# Fitting an antibody Fv to a loop and helix on bacterial acylphosphatase

This site on bacterial acylphosphatase asks a binder to handle two kinds of chemistry at once. Its glycine-rich loops offer mostly backbone, which calls for close packing and well-placed hydrogen bonds. The helix beside them carries aromatic, aliphatic and charged side chains, and because the site has charges of both signs, a group that suits one edge may be repelled at another.

Target sequence: MAKTAFKGYLSGLVQGVGMRYSVSQVAKEIGVSGGYVRNLRDGRVEVYIEGDEERVEELKRILESNEVGTGQIEEVEGEWLEPQENLTEFEIRK

Starting Fv: VH: QVQLVQSGPEVKKPGTSMKISCKASGFTFTDYLVQWVRQARGQRLEWIGWIEIDLNIINYAQKFQERVTITRDMSTSTAYMELSSLRSEDTAVYYCAAAPGDSPAGEYWGQGTLVTVSS VL: DIQMTQSPSSLSASVGDRVTITCRASQSVFLFLNWYQQKPGRAPKLLIYAAKTLQSGVPSRFSGSGSGTDFTLTISSLQPEDFATYYCQQIRSLPLTFGQGTKLEIK

Backbone model:
């Protein structure tokens, strides 16, 4: 199975609305290998996802379809990467 | 251990305001989302709003938007909820609840504050 | 607003029984569904979050299932301390909303 990473930036009504919690719960349900989610100073949410390509793609699709909790994701920008952090958990960061 | 302690019961007349405190201890206050929920006797729980402590971002249920104010005091690790223009149907037990990582789940709960509004 | 409807409104059961309580949402809430237990005069206690994940310290006889609009809380072997009212809560959309509750009485 191919391993990959995706680093994304969520725009919209994404801070102070339970977004980091919601993303972390979906990531655990899908079973990505690891990653993190954190607030940026510019009002966006940064998400980093590592895992099997199919699972990373599934989480990315869920973010793009705004199926995550009480916020409103209006745009997902980001890039595909080689796995960089070798995370074994999905973490909420500040 | 993690603890939320609310202010004591209040008896109020219609048209006045009430303000409930929720003092947190045993955790880093800025890591938490604090929400307010009420329950009238024999009724379901009703969400009022929340505050994400770190960013000071507040969301209210539309029903309460015009009458409710949620605030926080970082120096005392205390959240507040004030409800104005009280009516008899505001008689309820009011709870604060908190969870880490901006979770809107009620992981920790205050003991509840009975507010009675009667003429 | 997303309406949450629980069934049944009340039930009586004996110690050792398997009990099932259902919760239906008026529109999809995905996995964003919590279950709470509330005893008279007490604050609610979180039992299950994300539809099926057991909160730390909650006995394993409690389990949750479902996704989307239909959810179930199961108590596999009822104990005397399980006398309470149970509420589901959706956290998919603001305002957060609760079911009307299911009162469980022990025979």
């Amino acid at each position: 199975m191919a391993k990959t990473a995706f680093k994304g930036y969520l725009s919209g009504l994404v801070q102070g609305v339970g977004m980091r919690y919601s993303v972390s719960q979906v990531a655990k349900e899908i079973g990505v290998s690891g990653g993190y989610v954190r607030n940026l100073r510019d009002g966006r949410v940064e998400v980093y996802i590592e895992g099997d390509e199919e699972r990373v793609e599934e989480l990315k699709r869920i973010l793009e379809s705004n199926e995550v909790g009480t916020g409103q994701i209006e745009e997902v920008e980001g890039e595909w990467l080689e796995p960089q952090e070798n995370l074994t958990e999905f973490e909420i960061r500040k | 251990q993690v603890q939320l302690v609310q202010s004591g019961p209040e008896v109020k007349k219609p048209g006045t305001s009430m303000k409930i405190s929720c003092k947190a201890s045993g955790f880093t206050f800025t890591d938490y989302l604090v929400q307010w929920v009420r329950q009238a006797r024999g009724q379901r729980l009703e969400w009022i709003g929340w505050i994400e402590i770190d960013l000071n971002i507040i969301n209210y249920a539309q029903k309460f938007q015009e009458r409710v104010t949620i605030t926080r005091d970082m120096s005392t690790s205390t959240a507040y909820m004030e409800l104005s223009s009280l009516r008899s149907e505001d008689t309820a037990v009011y709870y604060c609840a908190a969870a880490p990582g901006d979770s809107p789940a009620g992981e920790y709960w205050g003991q509840g504050t009975l507010v009675t509004v009667s003429s | 607003d997303i309406q949450m409807t629980q069934s049944p409104s009340s039930l009586s059961a004996s110690v050792g029984d398997r009990v099932t309580i259902t919760c239906r949402a008026s529109q999809s809430v995905f996995l964003f569904l919590n279950w709470y237990q509330q005893k008279p005069g007490r604050a609610p206690k979180l039992l299950i979050y994300a539809a099926k994940t057991l909160q730390s310290g909650v006995p394993s006889r409690f389990s949750g299932s479902g996704s989307g609009t239909d959810f179930t809380l199961t108590i596999s072997s009822l104990q005397p301390e399980d006398f309470a009212t149970y509420y589901c809560q959706q956290i998919r959309s603001l305002p957060l909303t609760f079911g009307q509750g299911t009162k469980l009485e022990i025979k």

All structures here are computed, and every ranking is a prediction drawn from a modeled interface rather than a measurement. Binder residues carry H: for the heavy chain or L: for the light chain, and residues without a prefix belong to the target. Numbering runs sequentially along each chain and follows no antibody scheme.

In the starting model, CDR-H2 lies against Gln15, Gly16 and Val17, CDR-H3 meets Gly18, Arg20 and Tyr21, and CDR-H1 reaches Lys94. The light chain follows the helix from Tyr21 to Glu29, with CDR-L3 also on the loop from Asn66 to Thr70. Each variant is compared with the parent sequence, meaning the best design up to that point.

## H:Ala105Asp

This change puts a carboxylate on a CDR-H3 alanine that has no stable contact with the target. The variant ranks far worse, and the parent sequence stays.

No reliable binding pose emerges, so there are no new contacts to read. One possibility is that a larger, charged side chain disturbs the loop that presents H:Asp102, H:Ser103 and H:Pro104 to the helix.

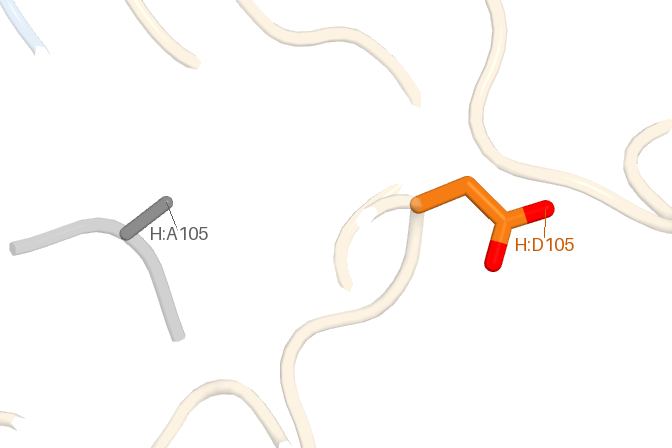
H:Ala105Asp is laid onto the parent's pose, with the old side chain gray and the new one orange; target residues, blue in close-ups, are too distant to be drawn here. Here and below, any dashes link polar atoms that lie close in one sampled model; only those that persist from model to model count as bonds in the text.

## L:Leu31Ile

In CDR-L1, a leucine resting against Glu29 becomes its beta-branched isomer. The result ranks better and becomes the parent sequence.

L:Ile31 keeps the Glu29 contact and adds Gln25, one helical turn away, although H:Leu55 loses touch with Gln15. Branching closer to the backbone probably fits this face of the helix more snugly.

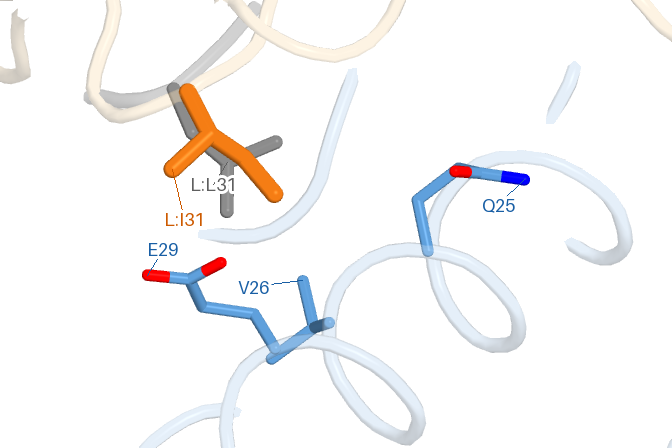
L:Leu31Ile is shown beside target Gln25, Val26 and Glu29.

## H:Ile57Thr

H:Ile57 in CDR-H2 lies against Gln15 and Gly16, and threonine makes it smaller and more polar. The ranking is essentially unchanged, so isoleucine stays.

Threonine touches only Gly16. H:Trp50 also loses its hydrogen bond to the Gly16 backbone, H:Glu52 its packing on Gly16, and L:Arg92 its backbone hydrogen bond with Thr70. The contacts do not explain why these losses cost so little.

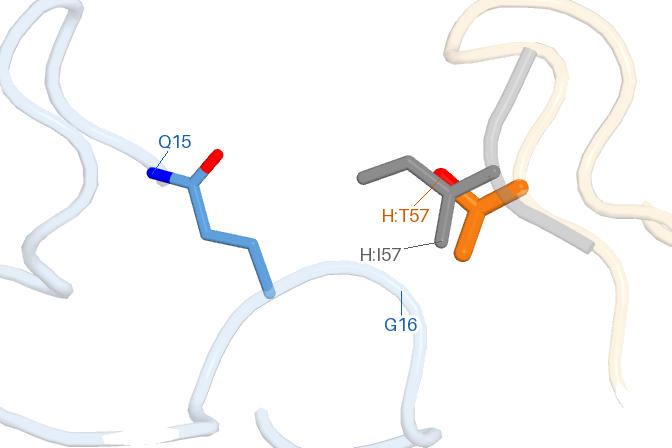
H:Ile57Thr appears with target Gln15 and Gly16.

## H:Ala105Asp in the L:Ile31 background

Aspartate again replaces H:Ala105, which still makes no lasting target contact in the current parent. This variant ranks far worse and is dropped.

As before, the model cannot place the Fv with confidence. The same result in both backgrounds suggests that the position matters indirectly, perhaps through the shape of CDR-H3.

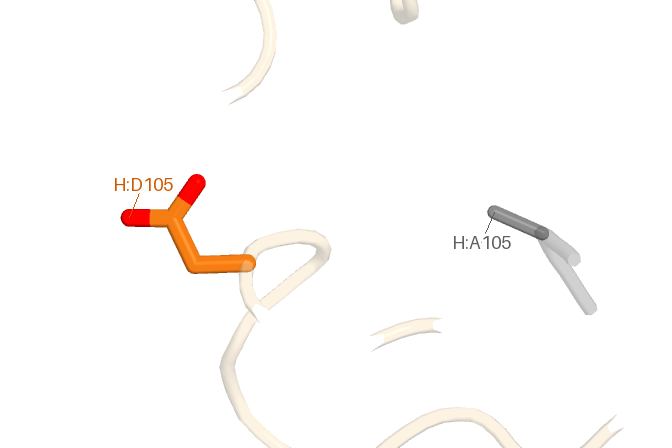
H:Ala105Asp is overlaid on the parent's pose, with no target residue near enough to draw.

## H:Gly101Pro

H:Gly101 only grazes Arg20, and it directly precedes H:Asp102, which sits at the start of the target helix. With proline here, the design ranks far worse, and glycine is retained.

Proline does pack against Arg20, while H:Asp102 gains contact with target Ile92 and L:Arg92 bonds to the Glu67 backbone. However, H:Asp102 loses its packing on Gly18 and its hydrogen bonds to the backbone of Met19 and Arg20. The first turn of a helix exposes backbone NH groups that suit a carboxylate, and the rigid proline probably pulls the aspartate out of that seat.

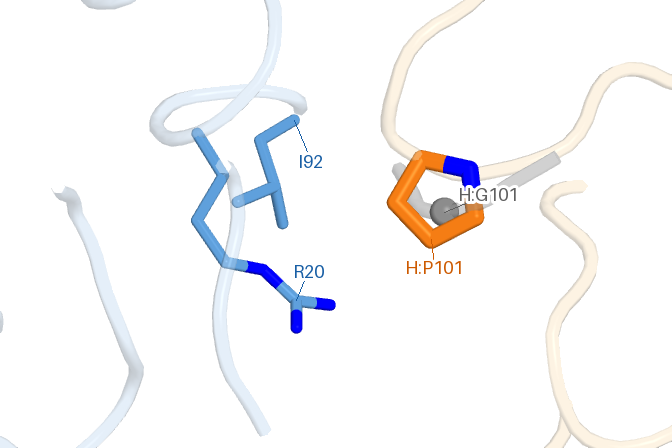
H:Gly101Pro is drawn with target Arg20 and Ile92.

## H:Ile57Leu/L:Phe32Asn/L:Ala50Leu

In the parent, H:Ile57 touches Gln15 and Gly16, L:Phe32 spans Ser22, Val26, Val68 and Gly69, and L:Ala50 brushes Tyr21 and Gln25. Changing all three gives a variant that ranks far worse and is discarded.

There is no trustworthy pose to inspect. Removing the aromatic ring that bridges the helix and the neighboring loop is a plausible cause, but crowding by L:Leu50 or the altered shape of H:Leu57 could also contribute.

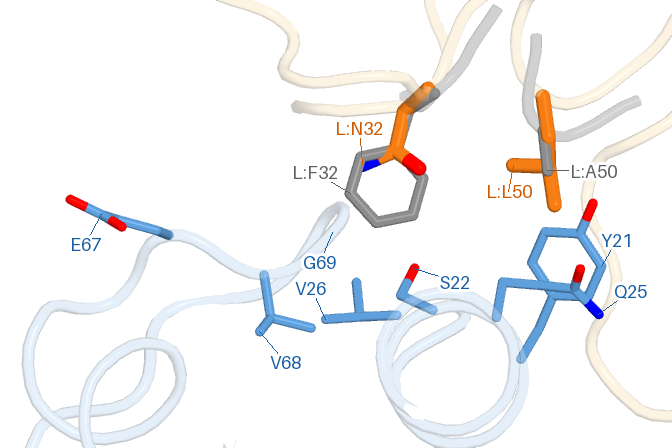
L:Phe32Asn and L:Ala50Leu are shown among target Tyr21, Ser22, Gln25, Val26, Glu67, Val68 and Gly69.

## L:Ala50Arg

Here the small CDR-L2 alanine, in marginal contact with Tyr21 and Gln25, becomes a long cation. The variant ranks worse, leaving the parent sequence as it is.

Arginine packs against Gln25, hydrogen bonds to it and forms a salt bridge with Glu29. Meanwhile, L:Ile31 and L:Tyr49 both lose Gln25, although L:Ile31 picks up Val26 and L:Arg92 picks up Gly69. The new side chain seems to displace useful packing, and an exposed salt bridge may not repay that loss.

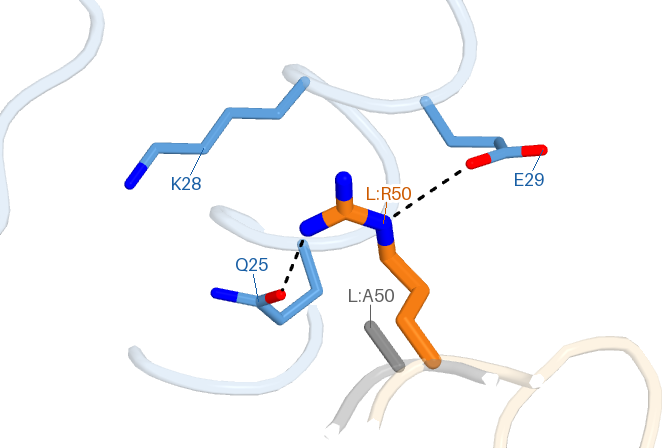
L:Ala50Arg appears next to target Gln25, Lys28 and Glu29.

## L:Ile91Phe

L:Ile91 in CDR-L3 sits against Tyr21, and this change makes it aromatic. Phenylalanine ranks worse and is not kept.

The ring still contacts Tyr21, and L:Arg92 gains a hydrogen bond to the Val68 backbone, so the contacts offer no clear explanation. The space beside Tyr21 may simply fit isoleucine better.

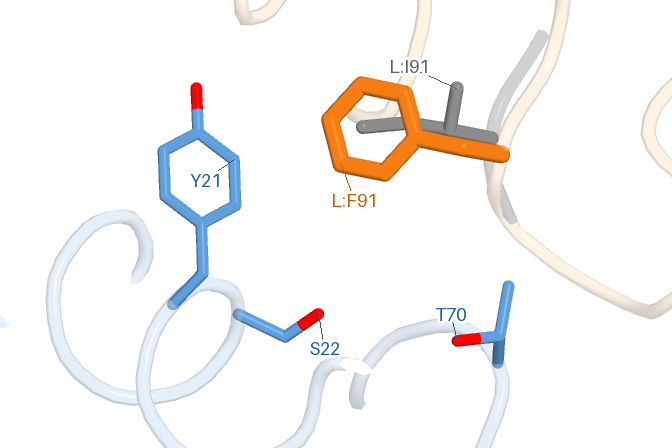
L:Ile91Phe is shown with target Tyr21, Ser22 and Thr70.

## L:Arg92Leu

L:Arg92 hydrogen bonds to the backbone of Asn66 and Gly69, leans on Glu67, and pairs its own backbone with that of Thr70. Replacing it with leucine ranks worse, so arginine remains.

Leucine keeps the Thr70 backbone bond and packs against Gly69, but its side chain cannot donate hydrogen bonds. H:Asp102 also loses its bond to the Tyr21 backbone. A purely nonpolar side chain probably suits this loop less well, though the loss in CDR-H3 may share the blame.

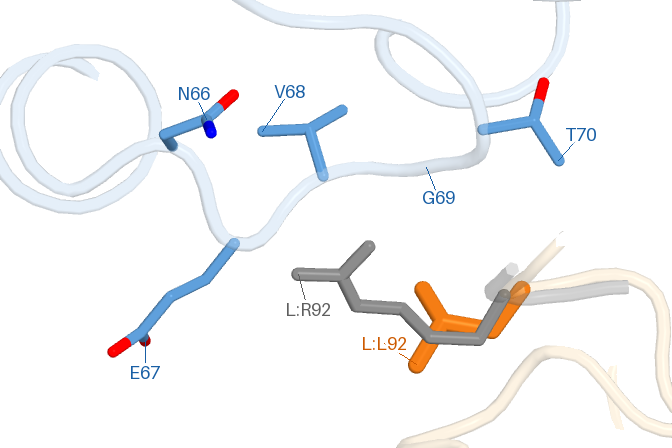
L:Arg92Leu is drawn along the target loop from Asn66 to Thr70.

## L:Ser93Gly

This change removes the side chain of a CDR-L3 serine that only just reaches Thr70. Variant and parent rank about the same, and serine stays.

Glycine makes the same glancing contact, which suggests that the hydroxyl contributes little.

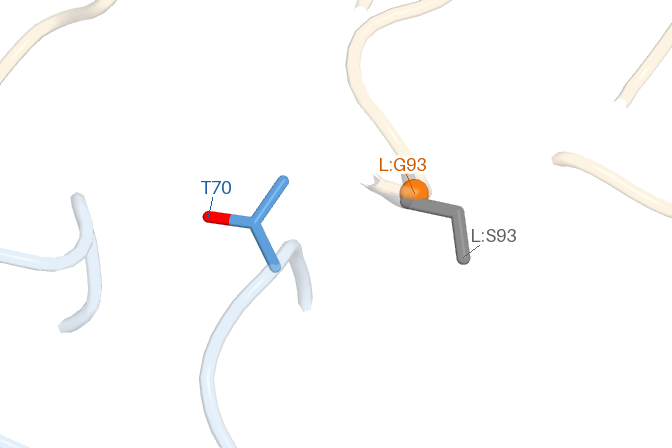
L:Ser93Gly appears beside target Thr70.

## H:Asp31Tyr

In CDR-H1, tyrosine replaces an aspartate that forms a salt bridge with Lys94. The design ranks worse, and the change is set aside.

Tyrosine finds no consistent partner on the target. The simplest reading is that a useful charge pair disappears with nothing to replace it.

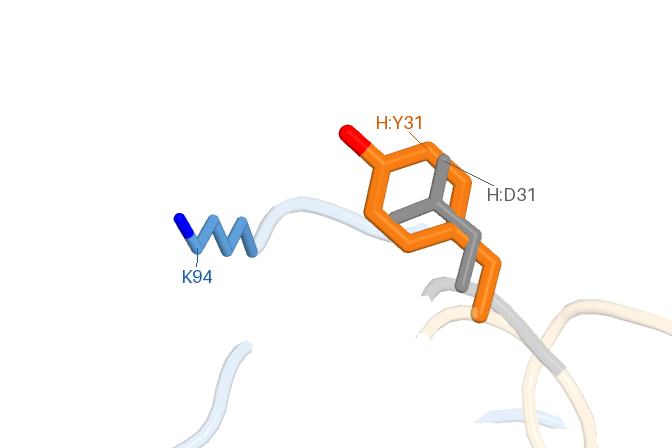
H:Asp31Tyr is shown with target Lys94.

## H:Phe29Asp/H:Leu33Phe/H:Asn56Asp

These changes fall at H:Phe29 and H:Leu33 in CDR-H1 and H:Asn56 in CDR-H2, none of which holds a steady target contact. Together they rank better, and all three enter the parent sequence.

H:Phe33 now covers Gly16, Val17 and Gly18. H:Asp29 lightly touches Lys94, H:Asp56 has no stable contact, and H:Asp31 switches its salt bridge from Lys94 to Arg20. A flat ring suits the exposed backbone of a glycine-rich loop, and extra negative charge may complement the basic residues nearby. Either could help, but no change is tested alone.

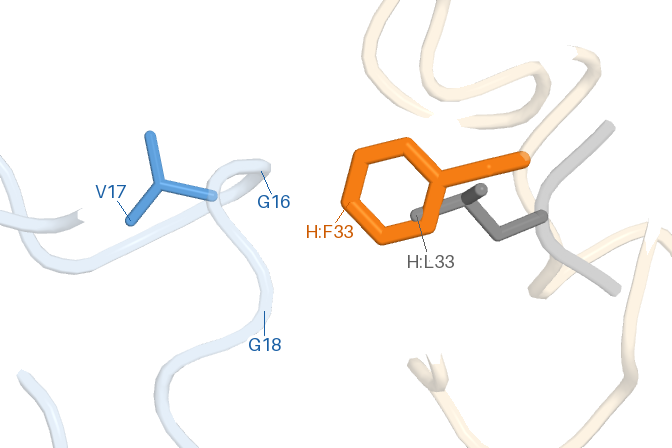
H:Leu33Phe is drawn with target Gly16, Val17 and Gly18.

## H:Asp29Phe/H:Phe33Leu/L:Ile31Leu

This variant restores three starting residues, leaving H:Asp56 as the only difference from the original Fv. In the parent, H:Asp29 grazes Lys94, H:Phe33 covers Gly16 through Gly18, and L:Ile31 touches Gln25 and Glu29. The reversion ranks worse and is not adopted.

H:Phe29 and H:Leu33 make no lasting contact, and L:Leu31 keeps only Glu29. H:Asp31 moves its salt bridge back from Arg20 to Lys94 while losing its packing on that lysine, and H:Asn59 bonds to the Gly16 backbone. Reduced coverage of the loop and helix is a likely cause, and H:Asp56 alone does not sustain the parent's rank.

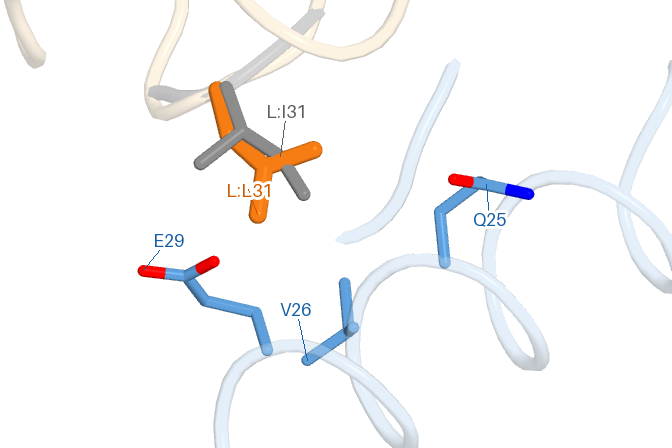
L:Ile31Leu appears with target Gln25, Val26 and Glu29.

## H:Asp102Gln/L:Phe30Tyr/L:Arg92His

H:Asp102 packs against Gly18 and Arg20, bonds to the backbone of Met19 and Arg20, and forms a salt bridge with Arg20. L:Phe30 rests on Val26, and L:Arg92 bonds to the backbone of Asn66 and Gly69. With all three replaced, the ranking is roughly level, and the parent sequence is kept.

H:Gln102 packs against Arg20 and hydrogen bonds to it, L:Tyr30 stays on Val26, and L:His92 pairs backbone to backbone with Thr70. Elsewhere, H:Asp54 gains a salt bridge with Lys94, and L:Phe32 trades Gly69 for Tyr21 and Gln25. H:Trp50 loses Thr70, and L:Tyr49 loses Gln25. The gains may offset the losses, and in this combination at least, neither H:Asp102 nor L:Arg92 is indispensable.

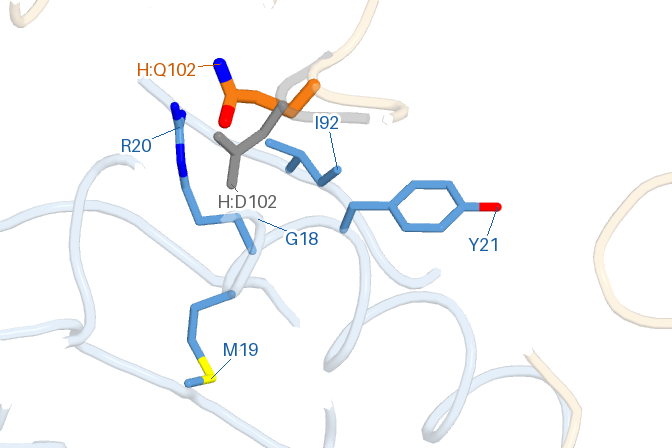
H:Asp102Gln is shown among target Gly18, Met19, Arg20, Tyr21 and Ile92.

## H:Phe33Tyr/H:Ala99Gly/L:Arg92Lys

H:Phe33 lies over Gly16 through Gly18, H:Ala99 in CDR-H3 has no regular target contact, and L:Arg92 bonds to the backbone of Asn66 and Gly69. This set of changes ranks worse, and none is carried forward.

H:Tyr33 hydrogen bonds to the backbone of Gly16, Val17 and Gly18 but packs only against Gly16. L:Lys92 touches Glu67 without making arginine's hydrogen bonds, and H:Trp50 loses Thr70. The cost could come from thinner packing, from the lost bonds or from a more flexible CDR-H3, and this variant cannot separate them.

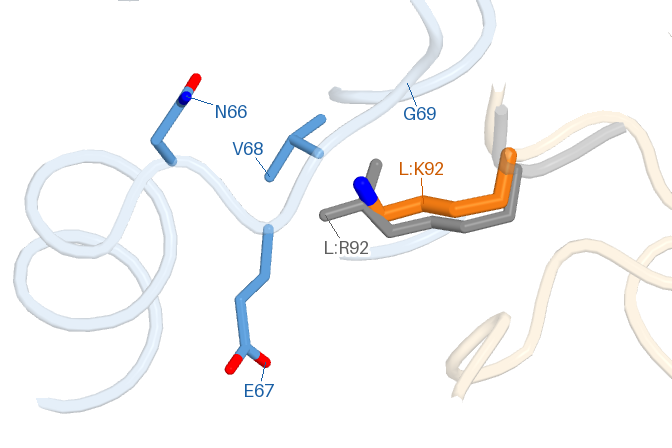
L:Arg92Lys is drawn beside target Asn66, Glu67, Val68 and Gly69.

## H:Glu52Asp

H:Glu52 in CDR-H2 sits against Gly16, and aspartate keeps its charge on a side chain one methylene shorter. The variant ranks better and takes over as the parent sequence.

H:Asp52 touches the same glycine, so the contacts do not account for the gain. A shorter, less flexible side chain may settle more easily against the loop.

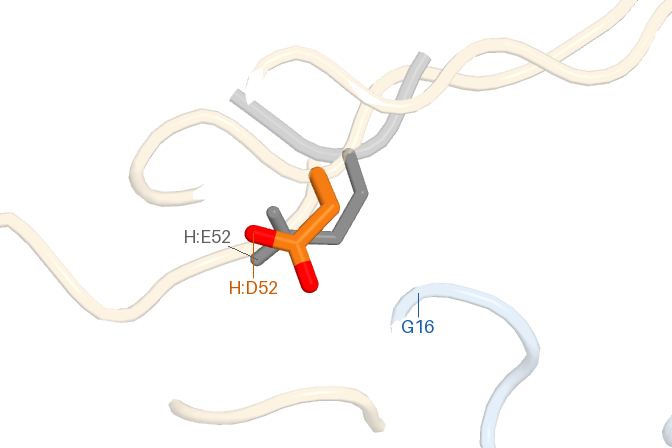
H:Glu52Asp appears next to target Gly16.

## H:Ser103Asp

Aspartate replaces the CDR-H3 serine that lies against Tyr21. The ranking hardly moves, and serine is retained.

H:Asp103 keeps the Tyr21 contact and forms no salt bridge. The charge appears to be tolerated without finding a partner.

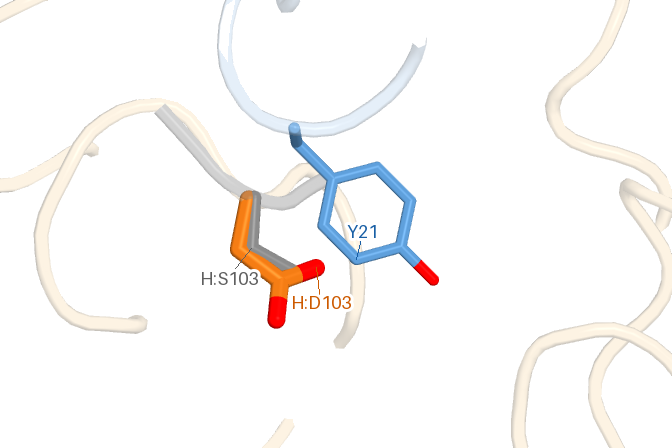
H:Ser103Asp is shown with target Tyr21.

## The resulting Fv

The best design overall carries H:Phe29Asp/H:Leu33Phe/H:Glu52Asp/H:Asn56Asp/L:Leu31Ile. It ranks far better than the starting Fv, and its interface is predicted with confidence.

Final Fv: VH: QVQLVQSGPEVKKPGTSMKISCKASGFTDTDYFVQWVRQARGQRLEWIGWIDIDLDIINYAQKFQERVTITRDMSTSTAYMELSSLRSEDTAVYYCAAAPGDSPAGEYWGQGTLVTVSS VL: DIQMTQSPSSLSASVGDRVTITCRASQSVFIFLNWYQQKPGRAPKLLIYAAKTLQSGVPSRFSGSGSGTDFTLTISSLQPEDFATYYCQQIRSLPLTFGQGTKLEIK

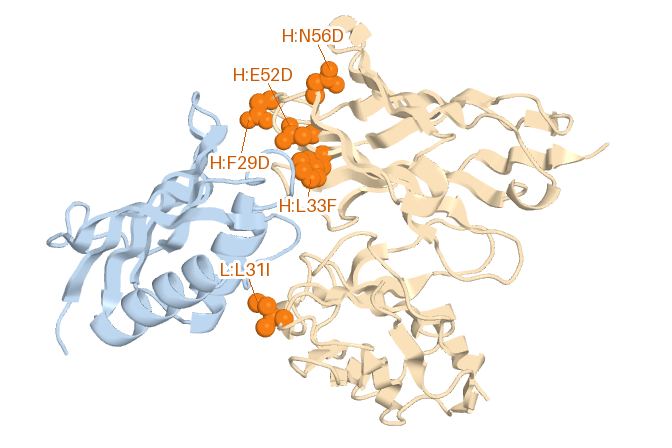
The whole complex is shown with the target pale blue, the binder pale orange and the side chains that differ from the start as orange spheres.

## What this target wants from a binder

Facing Arg20 and Lys94, the predictions favor acidic side chains. In the final model, H:Asp31 forms salt bridges with both, H:Asp29 pairs with Lys94, and H:Asp102 pairs with Arg20 while capping the helix backbone from Met19 to Tyr21. H:Gln102 is tolerated in the one combination that includes it.

Over Gly16 and Val17, the favored design places the aromatic rings of H:Phe33 and H:Trp50, with the short H:Asp52 also on Gly16. The support for H:Phe33 and H:Asp29 comes only from combined changes, whereas H:Asp52 and L:Ile31 each improve the ranking alone.

Along the helix, the predictions favor close, mostly nonpolar packing: H:Pro104 and L:Ile91 on Tyr21, L:Phe30 and L:Phe32 on Val26, and L:Ile31 and L:Tyr49 on Gln25. L:Lys52 supplies the counter-charge for Glu29. At the adjacent loop, L:Leu94 covers Thr70 and L:Arg92 donates a hydrogen bond to the Gly69 backbone, and no variant replacing that arginine ranks better.

The predictions disfavor proline at H:Gly101, aspartate at H:Ala105, tyrosine at H:Asp31, leucine at L:Arg92, and the bulkier residues tried at L:Ala50 and L:Ile91. Several of these variants gain contacts and still rank worse, so a new interaction should be weighed against the packing and loop shape it may disturb.